# Reading a nanobody's interface with a Streptomyces DUF6881 protein

The starting design is a nanobody (VHH) that lays its CDR2 loop against strands and loops of a DUF6881 domain-containing protein from Streptomyces, with CDR1 and CDR3 making further contacts.

Target sequence: MERAKFVEYWKVDWLHDFQNEPTRFYSEIGHDGYEVRKIQHYRDGRRLKADEFHESAEIGLSEIPVGAIEDVASQPDFAACLINREEFEQAWQSASWSTGVSGSPSKET

Starting binder sequence: QLQLVESGGGLVQAGGSMRLSCAASRNIRNFVMGWHRQAPGKQRELVAKILPLSRGYADSVKGRFTISRDNTKNTVYLQMNSLKVEDTAVYYCAARMEGDEWDYWGQGTQVTVSS

Predicted complex (target, then binder):
């Protein structure tokens, strides 16, 4: 039924106790299965985004095809679902570029 | 406790490639894993970090280094391509499980890049 031409949008929640690691990921998955945009939400309210031109030690795109969302959703510490473009774009608009945020708290000189 | 043992370091000519391995004594699926390096006279710096759904690289290695994880072997890898003399350093595997600091460290493995 589907033409297999659609871009997919993922929302993935990661359950953990780290204070400074992301708890939610949003991903735009291109037709070839590679991630083309990513958003990470953090406990402290930071919302970082990345694309092929704006990556850092804190946030970067997948370097391999991302696979099926069901493989992520089946893992016990993850909740994953497909979302529509509108939800992704709302998250994108509220996020900051990764190049403006240091990824390492011990990086100060 | 978690124990980390690096291997794969050594001498390599500039432009060459090398793969480091970090063997963990237990399952690392839910850890944040990283490779750090310390060159002589420099502060230790994060080179690469891997999360379950994300990875990141220092600007100096982006496009040349790749971090990966094999959870069935409890092992993290750092593939280093197009090596430069300035990549010469002791490379450390590190992990975080519950805290915001790198709590577990390997002994380090020397990488020396000759011109």
């Amino acid at each position: 039924m589907e033409r297999a031409k659609f871009v997919e949008y993922w929302k993935v929640d990661w359950l953990h106790d780290f204070q400074n690691e992301p708890t939610r990921f949003y991903s735009e998955i291109g037709h070839d299965g590679y991630e083309v945009r990513k958003i990470q939400h953090y406990r402290d309210g930071r919302r970082l985004k990345a694309d092929e031109f704006h990556e850092s030690a804190e946030i970067g795109l997948s370097e391999i095809p991302v696979g099926a969302i069901e493989d992520v959703a089946s893992q016990p510490d993850f909740a994953a679902c497909l979302i529509n473009r509108e939800e992704f774009e709302q998250a994108w608009q509220s996020a900051s570029w990764s190049t403006g945020v240091s990824g390492s708290p011990s990086k100060e000189t | 406790q978690l124990q980390l043992v690096e291997s794969g370091g050594g001498l390599v000519q500039a432009g060459g490639s090398m793969r480091l391995s970090c063997a963990a004594s237990r399952n690392i699926r839910n850890f944040v894993m990283g490779w750090h390096r310390q060159a002589p006279g420099k502060q230790r710096e994060l080179v690469a970090k891997i999360l379950p759904l994300s990875r990141g690289y220092a600007d100096s290695v982006k496009g040349r280094f790749t971090i990966s994880r094999d959870n069935t072997k409890n092992t993290v890898y750092l593939q280093m391509n197009s090596l430069k003399v300035e990549d010469t350093a002791v490379y450390y595997c590190a992990a975080r499980m519950e805290g915001d600091e790198w709590d577990y460290w390997g002994q380090g493995t020397q990488v020396t890049v000759s011109s």

All structures and binding outcomes here are computational estimates, and none has been measured. Numbering runs sequentially along each chain, without an antibody scheme.

The binder's Leu51, Pro52 and Leu53 cover a hydrophobic patch formed by target Val12, Trp14, Pro22, Phe25, Val72 and Phe78. Binder Ser54, Arg55 and Tyr57 add hydrogen bonds, while binder Lys49 and Arg96 form salt bridges with target Glu21. Each design below is made from the best design so far and compared with it.

## CDR2 and the tip of CDR3

Is predicted binding stronger or weaker with p.Pro52Ile and p.Arg55Thr? Much weaker. Binder Pro52 ordinarily rests on target Trp14 and Phe78, and binder Arg55 shares a backbone hydrogen bond with target Gly60. The variant cannot be placed reliably on the target. Losing proline's rigidity may unsettle the loop, but either replacement could be responsible.

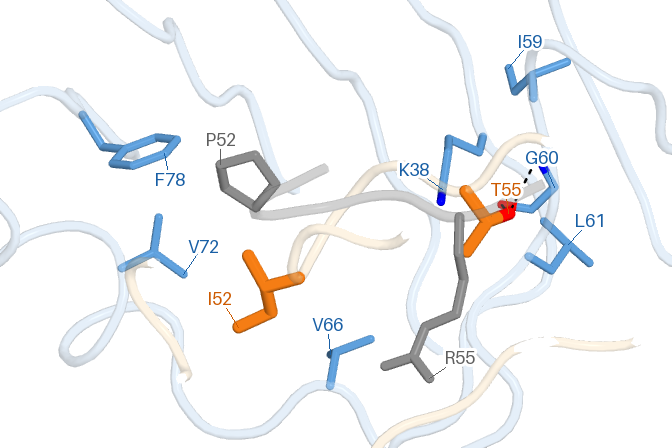
The p.Pro52Ile and p.Arg55Thr replacements near target Gly60 and Phe78, with old side chains gray, new ones orange and target residues blue. In every panel, a dashed line is a polar contact in that particular model; a bond that most other predictions lack is treated as absent in the text.

How would p.Glu98Asp change the modelled engagement? It stays about the same, and the starting design is kept. Either acid only grazes target Asp17 and Phe18. Elsewhere, binder Leu51 gains contact with target Phe25 and binder Arg96 with target Phe18, while binder Lys49 loses a salt bridge to target Glu58.

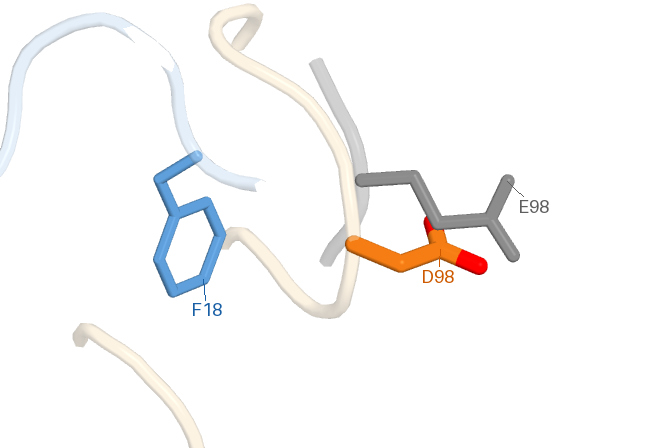
The p.Glu98Asp replacement beside target Phe18.

Could p.Arg55Leu with p.Gly99Met weaken the interaction? Unlikely; they are predicted to strengthen it, and both are carried forward. Binder Leu55 keeps the backbone bond to target Gly60 and now also packs against that residue. Binder Met99, like the glycine, scarcely reaches target Phe18. The leucine's packing is a plausible explanation, though neither replacement is tested alone.

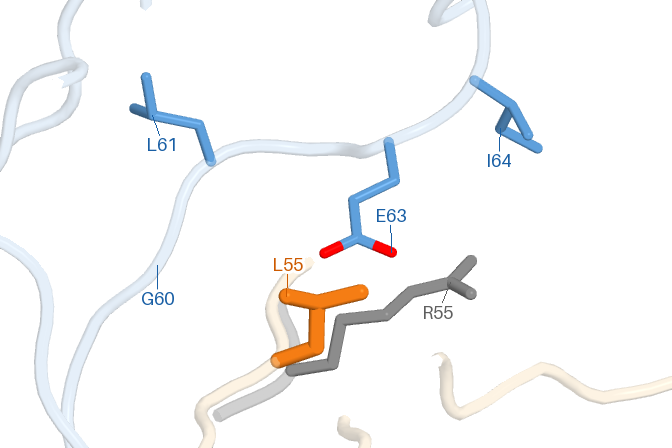
The p.Arg55Leu replacement near target Gly60, Leu61 and Glu63.

Suppose p.Gly56Leu were present. Would this be a poorer binder? Yes, a far poorer one by prediction. Binder Gly56 lightly brushes target Ser56 and Ala57, and with leucine no dependable pose emerges. The loop may need glycine's small size or its backbone freedom.

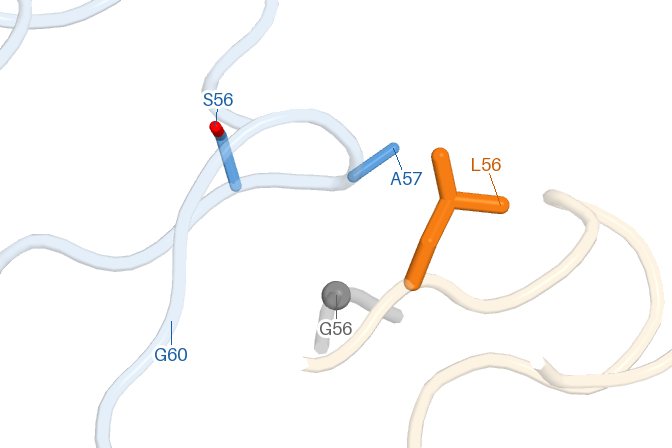
The p.Gly56Leu replacement near target Ser56, Ala57 and Gly60.

Which word suits the expected binding with p.Asn30Phe and p.Ser54Asn, stronger or weaker? Weaker, by a wide margin. Beforehand, binder Asn30 hydrogen-bonds to target Asp77, while binder Ser54 bonds to target Gln40 and touches target Phe25. Afterwards the pose is uncertain. Phenylalanine cannot supply the first bond and asparagine may crowd the second site, but their effects cannot be separated.

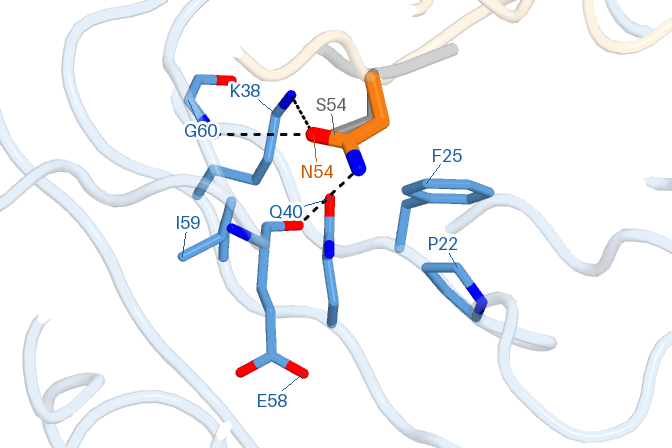
The p.Ser54Asn replacement among target Phe25, Lys38 and Gln40.

## Around the target's Phe18 loop

What would p.Asp100Ala do to engagement with the target? It is predicted to weaken it. Binder Asp100 lies against target Gln19 and Asn20 and hydrogen-bonds to their backbone. Alanine's methyl group cannot make those bonds and finds no lasting contact. New packing between binder Met99 and target Asp17 apparently does not compensate.

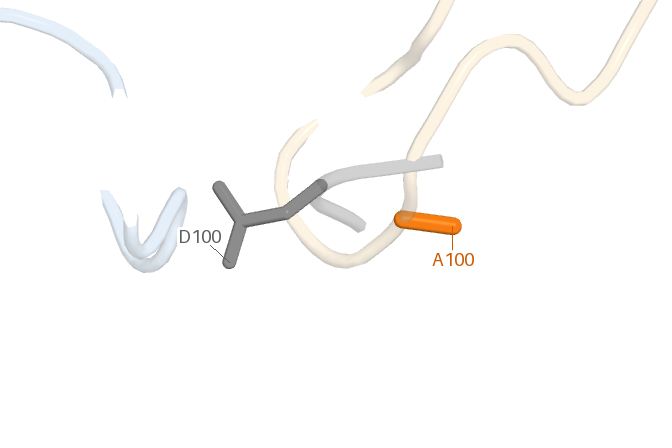
The p.Asp100Ala replacement, with the old binder laid onto the new pose.

Could p.Val32Tyr with p.Met97Leu weaken the interaction? Yes, the computed loss is large. Binder Val32 sits against target Phe18 and Glu21, whereas binder Met97 only skims that phenylalanine. The variant has no trustworthy pose. Tyrosine may be too bulky for the valine's space, although the leucine could also contribute.

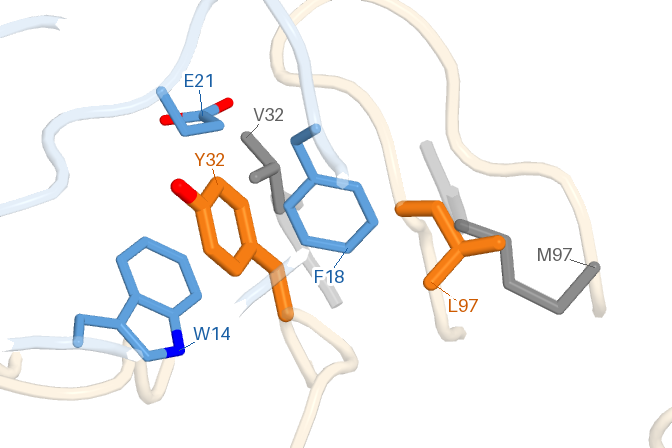
The p.Val32Tyr and p.Met97Leu replacements near target Trp14, Phe18 and Glu21.

Suppose the binder carried p.Trp102Glu. Would it bind more poorly? No, it is predicted to bind far better, and this becomes the best design so far. Neither side chain holds a contact with the target. Binder Glu98 now packs against target His16 and Phe18, while binder Asp100 loses its bonds to the target backbone and its packing on target Asn20. The benefit may be indirect, through a resettling of CDR3, but the contacts do not explain its size.

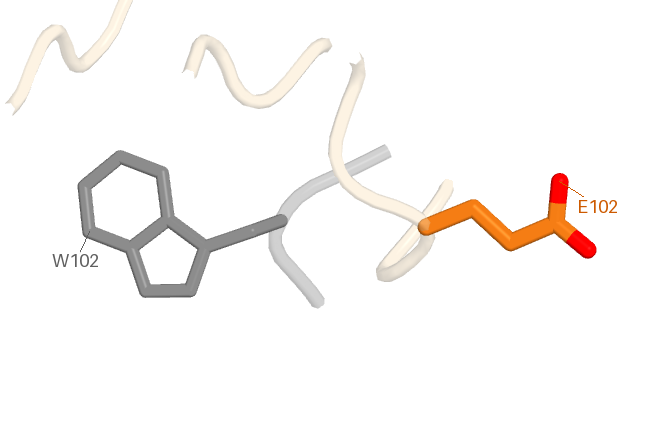
The p.Trp102Glu replacement, with the old binder laid onto the new pose.

Would you expect stronger or weaker binding from p.Arg96Lys with p.Glu98Asp? The prediction is weaker. By now binder Arg96 only packs against target Phe18; lysine keeps that contact and restores the salt bridge to target Glu21. Binder Asp98 trades packing on target His16 for packing on target Asp17 and a bond to its backbone, with their like charges still close. Binder Asn30 regains its bond to target Asp77, and binder Leu55 loses a contact with target Glu63. These mixed changes offer no clear cause.

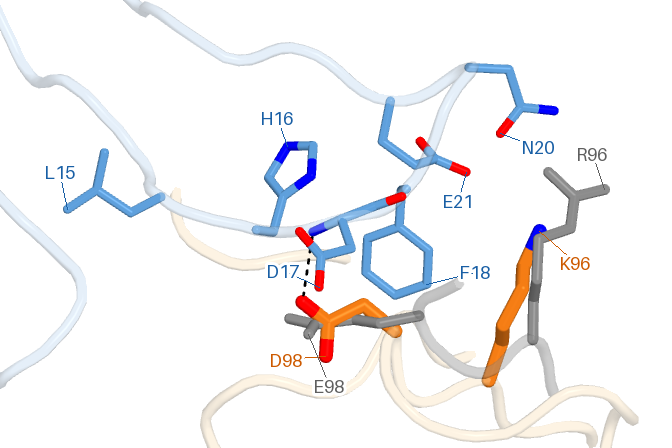
The p.Arg96Lys and p.Glu98Asp replacements near target His16, Asp17, Phe18 and Glu21.

## The flanks of the interface

How would p.Tyr57Ile with p.Ala58Thr alter engagement? It weakens sharply in the model. Binder Tyr57 makes backbone bonds with target Ser56 and Ala57, and both packs against and hydrogen-bonds to target Glu63. Binder Ala58 hardly meets target Ala57. No convincing pose remains, perhaps because isoleucine lacks tyrosine's ring and hydroxyl, though the threonine may matter too.

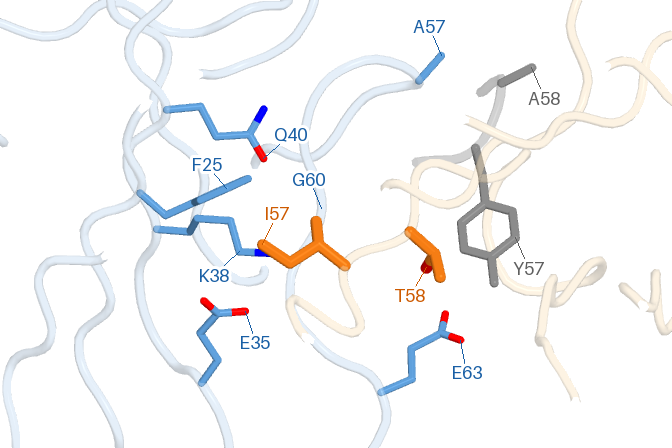
The p.Tyr57Ile and p.Ala58Thr variant laid onto the earlier design's pose, near target Ala57, Gly60 and Glu63.

Might p.Phe31Asp with p.Arg96Lys weaken the interaction? Unlikely; predicted binding improves, and both join the best design so far. Binder position 31 has no stable target contact before or after. Binder Lys96 again keeps target Phe18 and adds the salt bridge to target Glu21. Binder Ser54 gains a bond to target Lys38, while binder Glu98 leaves target His16. The salt bridge looks useful, but the same lysine also appears in a poorer design, so it cannot take sole credit.

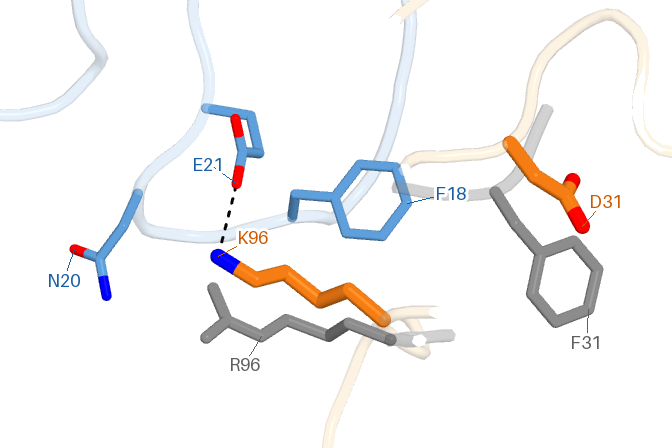
The p.Phe31Asp and p.Arg96Lys replacements, shown with target Phe18, Asn20 and Glu21.

## The hydrophobic patch

Imagine p.Leu51Ile and p.Leu53Tyr together. Would the binder be poorer? Yes, much poorer in the prediction. Binder Ile51 keeps target Trp14 and Pro22 and adds target Phe25. Binder Tyr53 retains the backbone bond to target Lys38 and packing on target Val72 and Phe78, but loses target Val12 and Phe25. A long ring with a polar tip may fit this patch less well than leucine, though it is not tested alone.

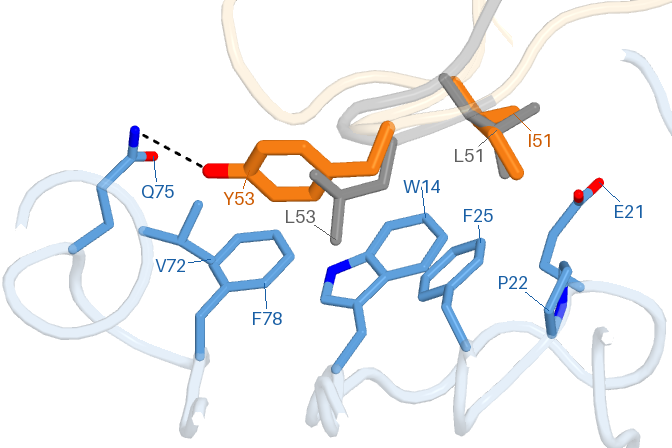
The p.Leu51Ile and p.Leu53Tyr replacements near target Trp14, Phe25, Val72 and Phe78.

Stronger or weaker: which describes modelled binding with p.Leu51Phe and p.Glu98Arg? Far weaker. Binder Phe51 adds target Phe25 to the leucine's contacts. Binder Arg98 stays on target Phe18 and exchanges the glutamate's like-charge contact with target Asp17 for a salt bridge to target Asp77. Binder Ser54 does lose its bond to target Lys38, but these mostly attractive changes do not account for so large a drop.

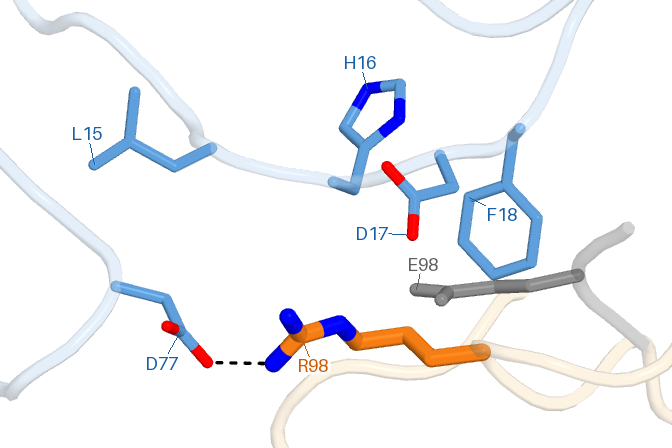
The p.Glu98Arg replacement near target Asp17, Phe18 and Asp77.

## Along the CDR2 loop

How would p.Ser54Phe affect engagement? It is computed to weaken it greatly. Binder Ser54 hydrogen-bonds to target Lys38 and Gln40, and with phenylalanine the binder has no reliable placement. The ring lacks a hydroxyl and probably overfills this small polar site.

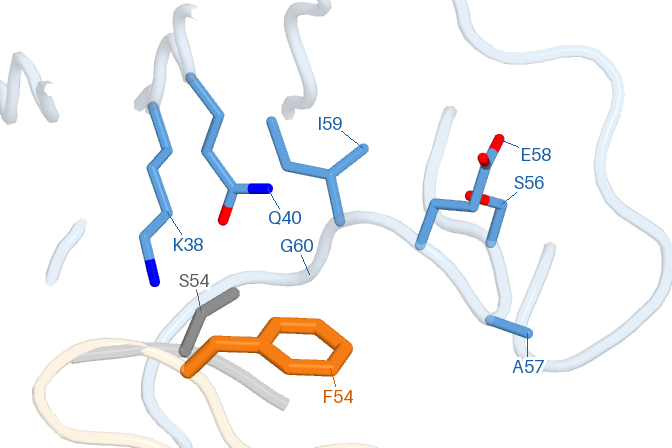
The p.Ser54Phe replacement near target Lys38, Gln40 and Ile59.

Could the more flexible p.Ser54Met weaken the interaction? Yes, predicted binding falls steeply. Methionine gives up both serine bonds and lies against target Glu58 and Ile59, while binder Leu46 gains contact with target Ala57. Nonpolar packing seems a poor substitute for hydrogen bonding here.

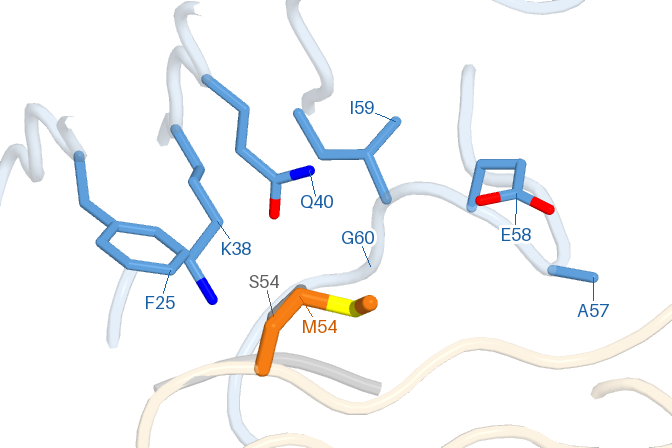
The p.Ser54Met replacement among target Lys38, Gln40, Glu58 and Ile59.

Suppose p.Asn30Pro and p.Ser54Thr were present. Would binding suffer? Yes, it is expected to be poorer. Binder Asn30, now bonded to target Gln75 and resting on target Phe78, loses both contacts as proline. Binder Thr54 keeps the serine's bonds, adds one to the backbone of target Gly60, and packs against target Phe25 and Gln40. Binder Asp31 also reaches target Trp14, and binder Glu98 swaps target Asp17 for His16. The contacts point toward proline as the cost, without clearing threonine.

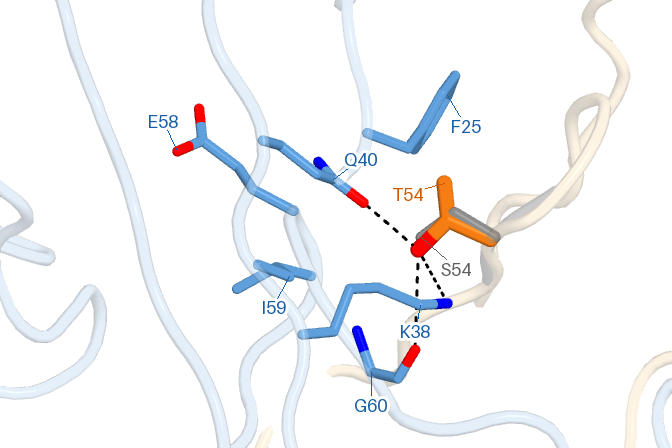
The p.Ser54Thr replacement near target Phe25, Lys38, Gln40 and Gly60.

Is computed binding stronger or weaker with p.Leu55Phe? Much weaker. The backbone bond to target Gly60 survives, but packing moves from target Gly60 and Glu63 to target Leu61, Ser62 and Glu63. Binder Lys62 gains contact with target Glu55, while binder Tyr57 loses its hydrogen bond to target Glu63. The larger ring may disturb that neighboring interaction.

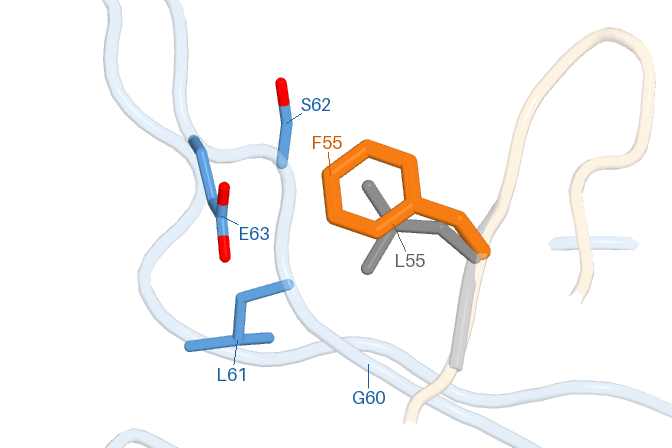
The p.Leu55Phe replacement beside target Gly60, Leu61, Ser62 and Glu63.

How would p.Gly56Pro change engagement? The prediction is a large weakening. Glycine's light touch on target Ser56 and Ala57 disappears and the pose shifts. Binder Pro52 loses target Phe78, and binder Leu53 loses target Val12 and its bond to target Lys38, although binder Leu46 and Leu51 pick up target Ala57 and Phe25, respectively. Like leucine, proline may prevent a loop shape that glycine allows.

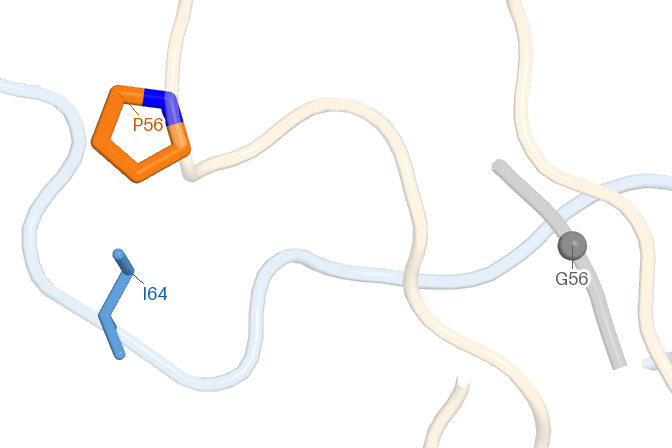
The p.Gly56Pro replacement with target Ile64, showing the old binder laid onto the new pose.

Could p.Leu51Val weaken the interaction? Yes, it is predicted to. Binder Leu51 spans target Trp14 and Pro22, whereas valine touches only the tryptophan. It is still hydrophobic but appears too short to cover both.

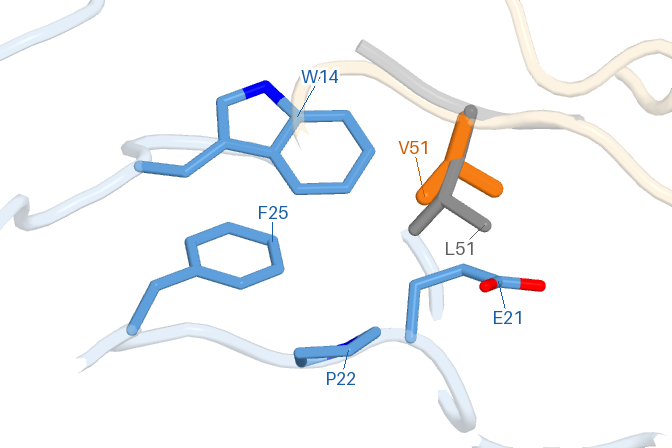
The p.Leu51Val replacement near target Trp14, Pro22 and Phe25.

## What this target wants from a binder

The best design overall carries p.Phe31Asp, p.Arg55Leu, p.Arg96Lys, p.Gly99Met and p.Trp102Glu. Its interface is modelled with confidence, and its predicted binding is far better than that of the start.

Final binder sequence: QLQLVESGGGLVQAGGSMRLSCAASRNIRNDVMGWHRQAPGKQRELVAKILPLSLGYADSVKGRFTISRDNTKNTVYLQMNSLKVEDTAVYYCAAKMEMDEEDYWGQGTQVTVSS

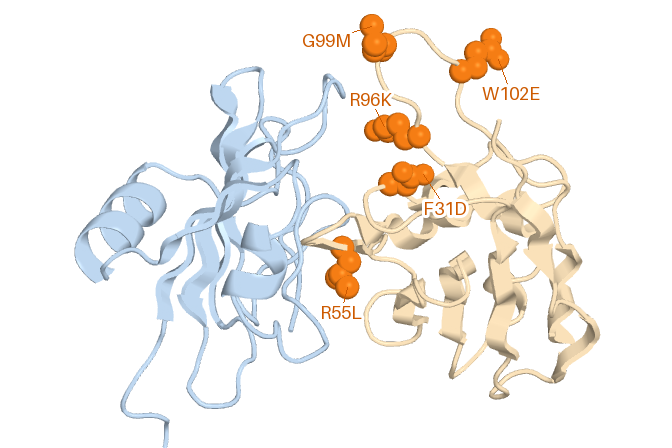
The whole final complex, with the target pale blue, the binder pale orange and side chains that differ from the start as orange spheres.

The predictions favor a closely fitted CDR2. Binder Leu51, Pro52 and Leu53 cover the hydrophobic patch, and a small hydroxyl side chain at binder position 54 bonds to target Lys38 and Gln40. Binder Leu55 and Tyr57 hold the target's Gly60 and Glu63, with glycine preferred between them.

Around this core, the favored design places binder Asn30 by target Gln75 and Phe78, binder Val32 and Glu98 against target Phe18, and positive charges by target acids: binder Lys49 and Lys96 at target Glu21, and framework Lys62 at target Glu55. Glutamate is favored over tryptophan at binder position 102, despite making no steady contact.

The predictions argue against shortening binder Leu51, placing large nonpolar side chains at binder position 54, enlarging Leu55 to phenylalanine or replacing Gly56. They also disfavor alanine in place of binder Asp100, at least while that residue bonds to the target backbone. Aromatic rings at binder positions 30, 32, 51 and 53 look risky too, though that evidence comes only from paired replacements.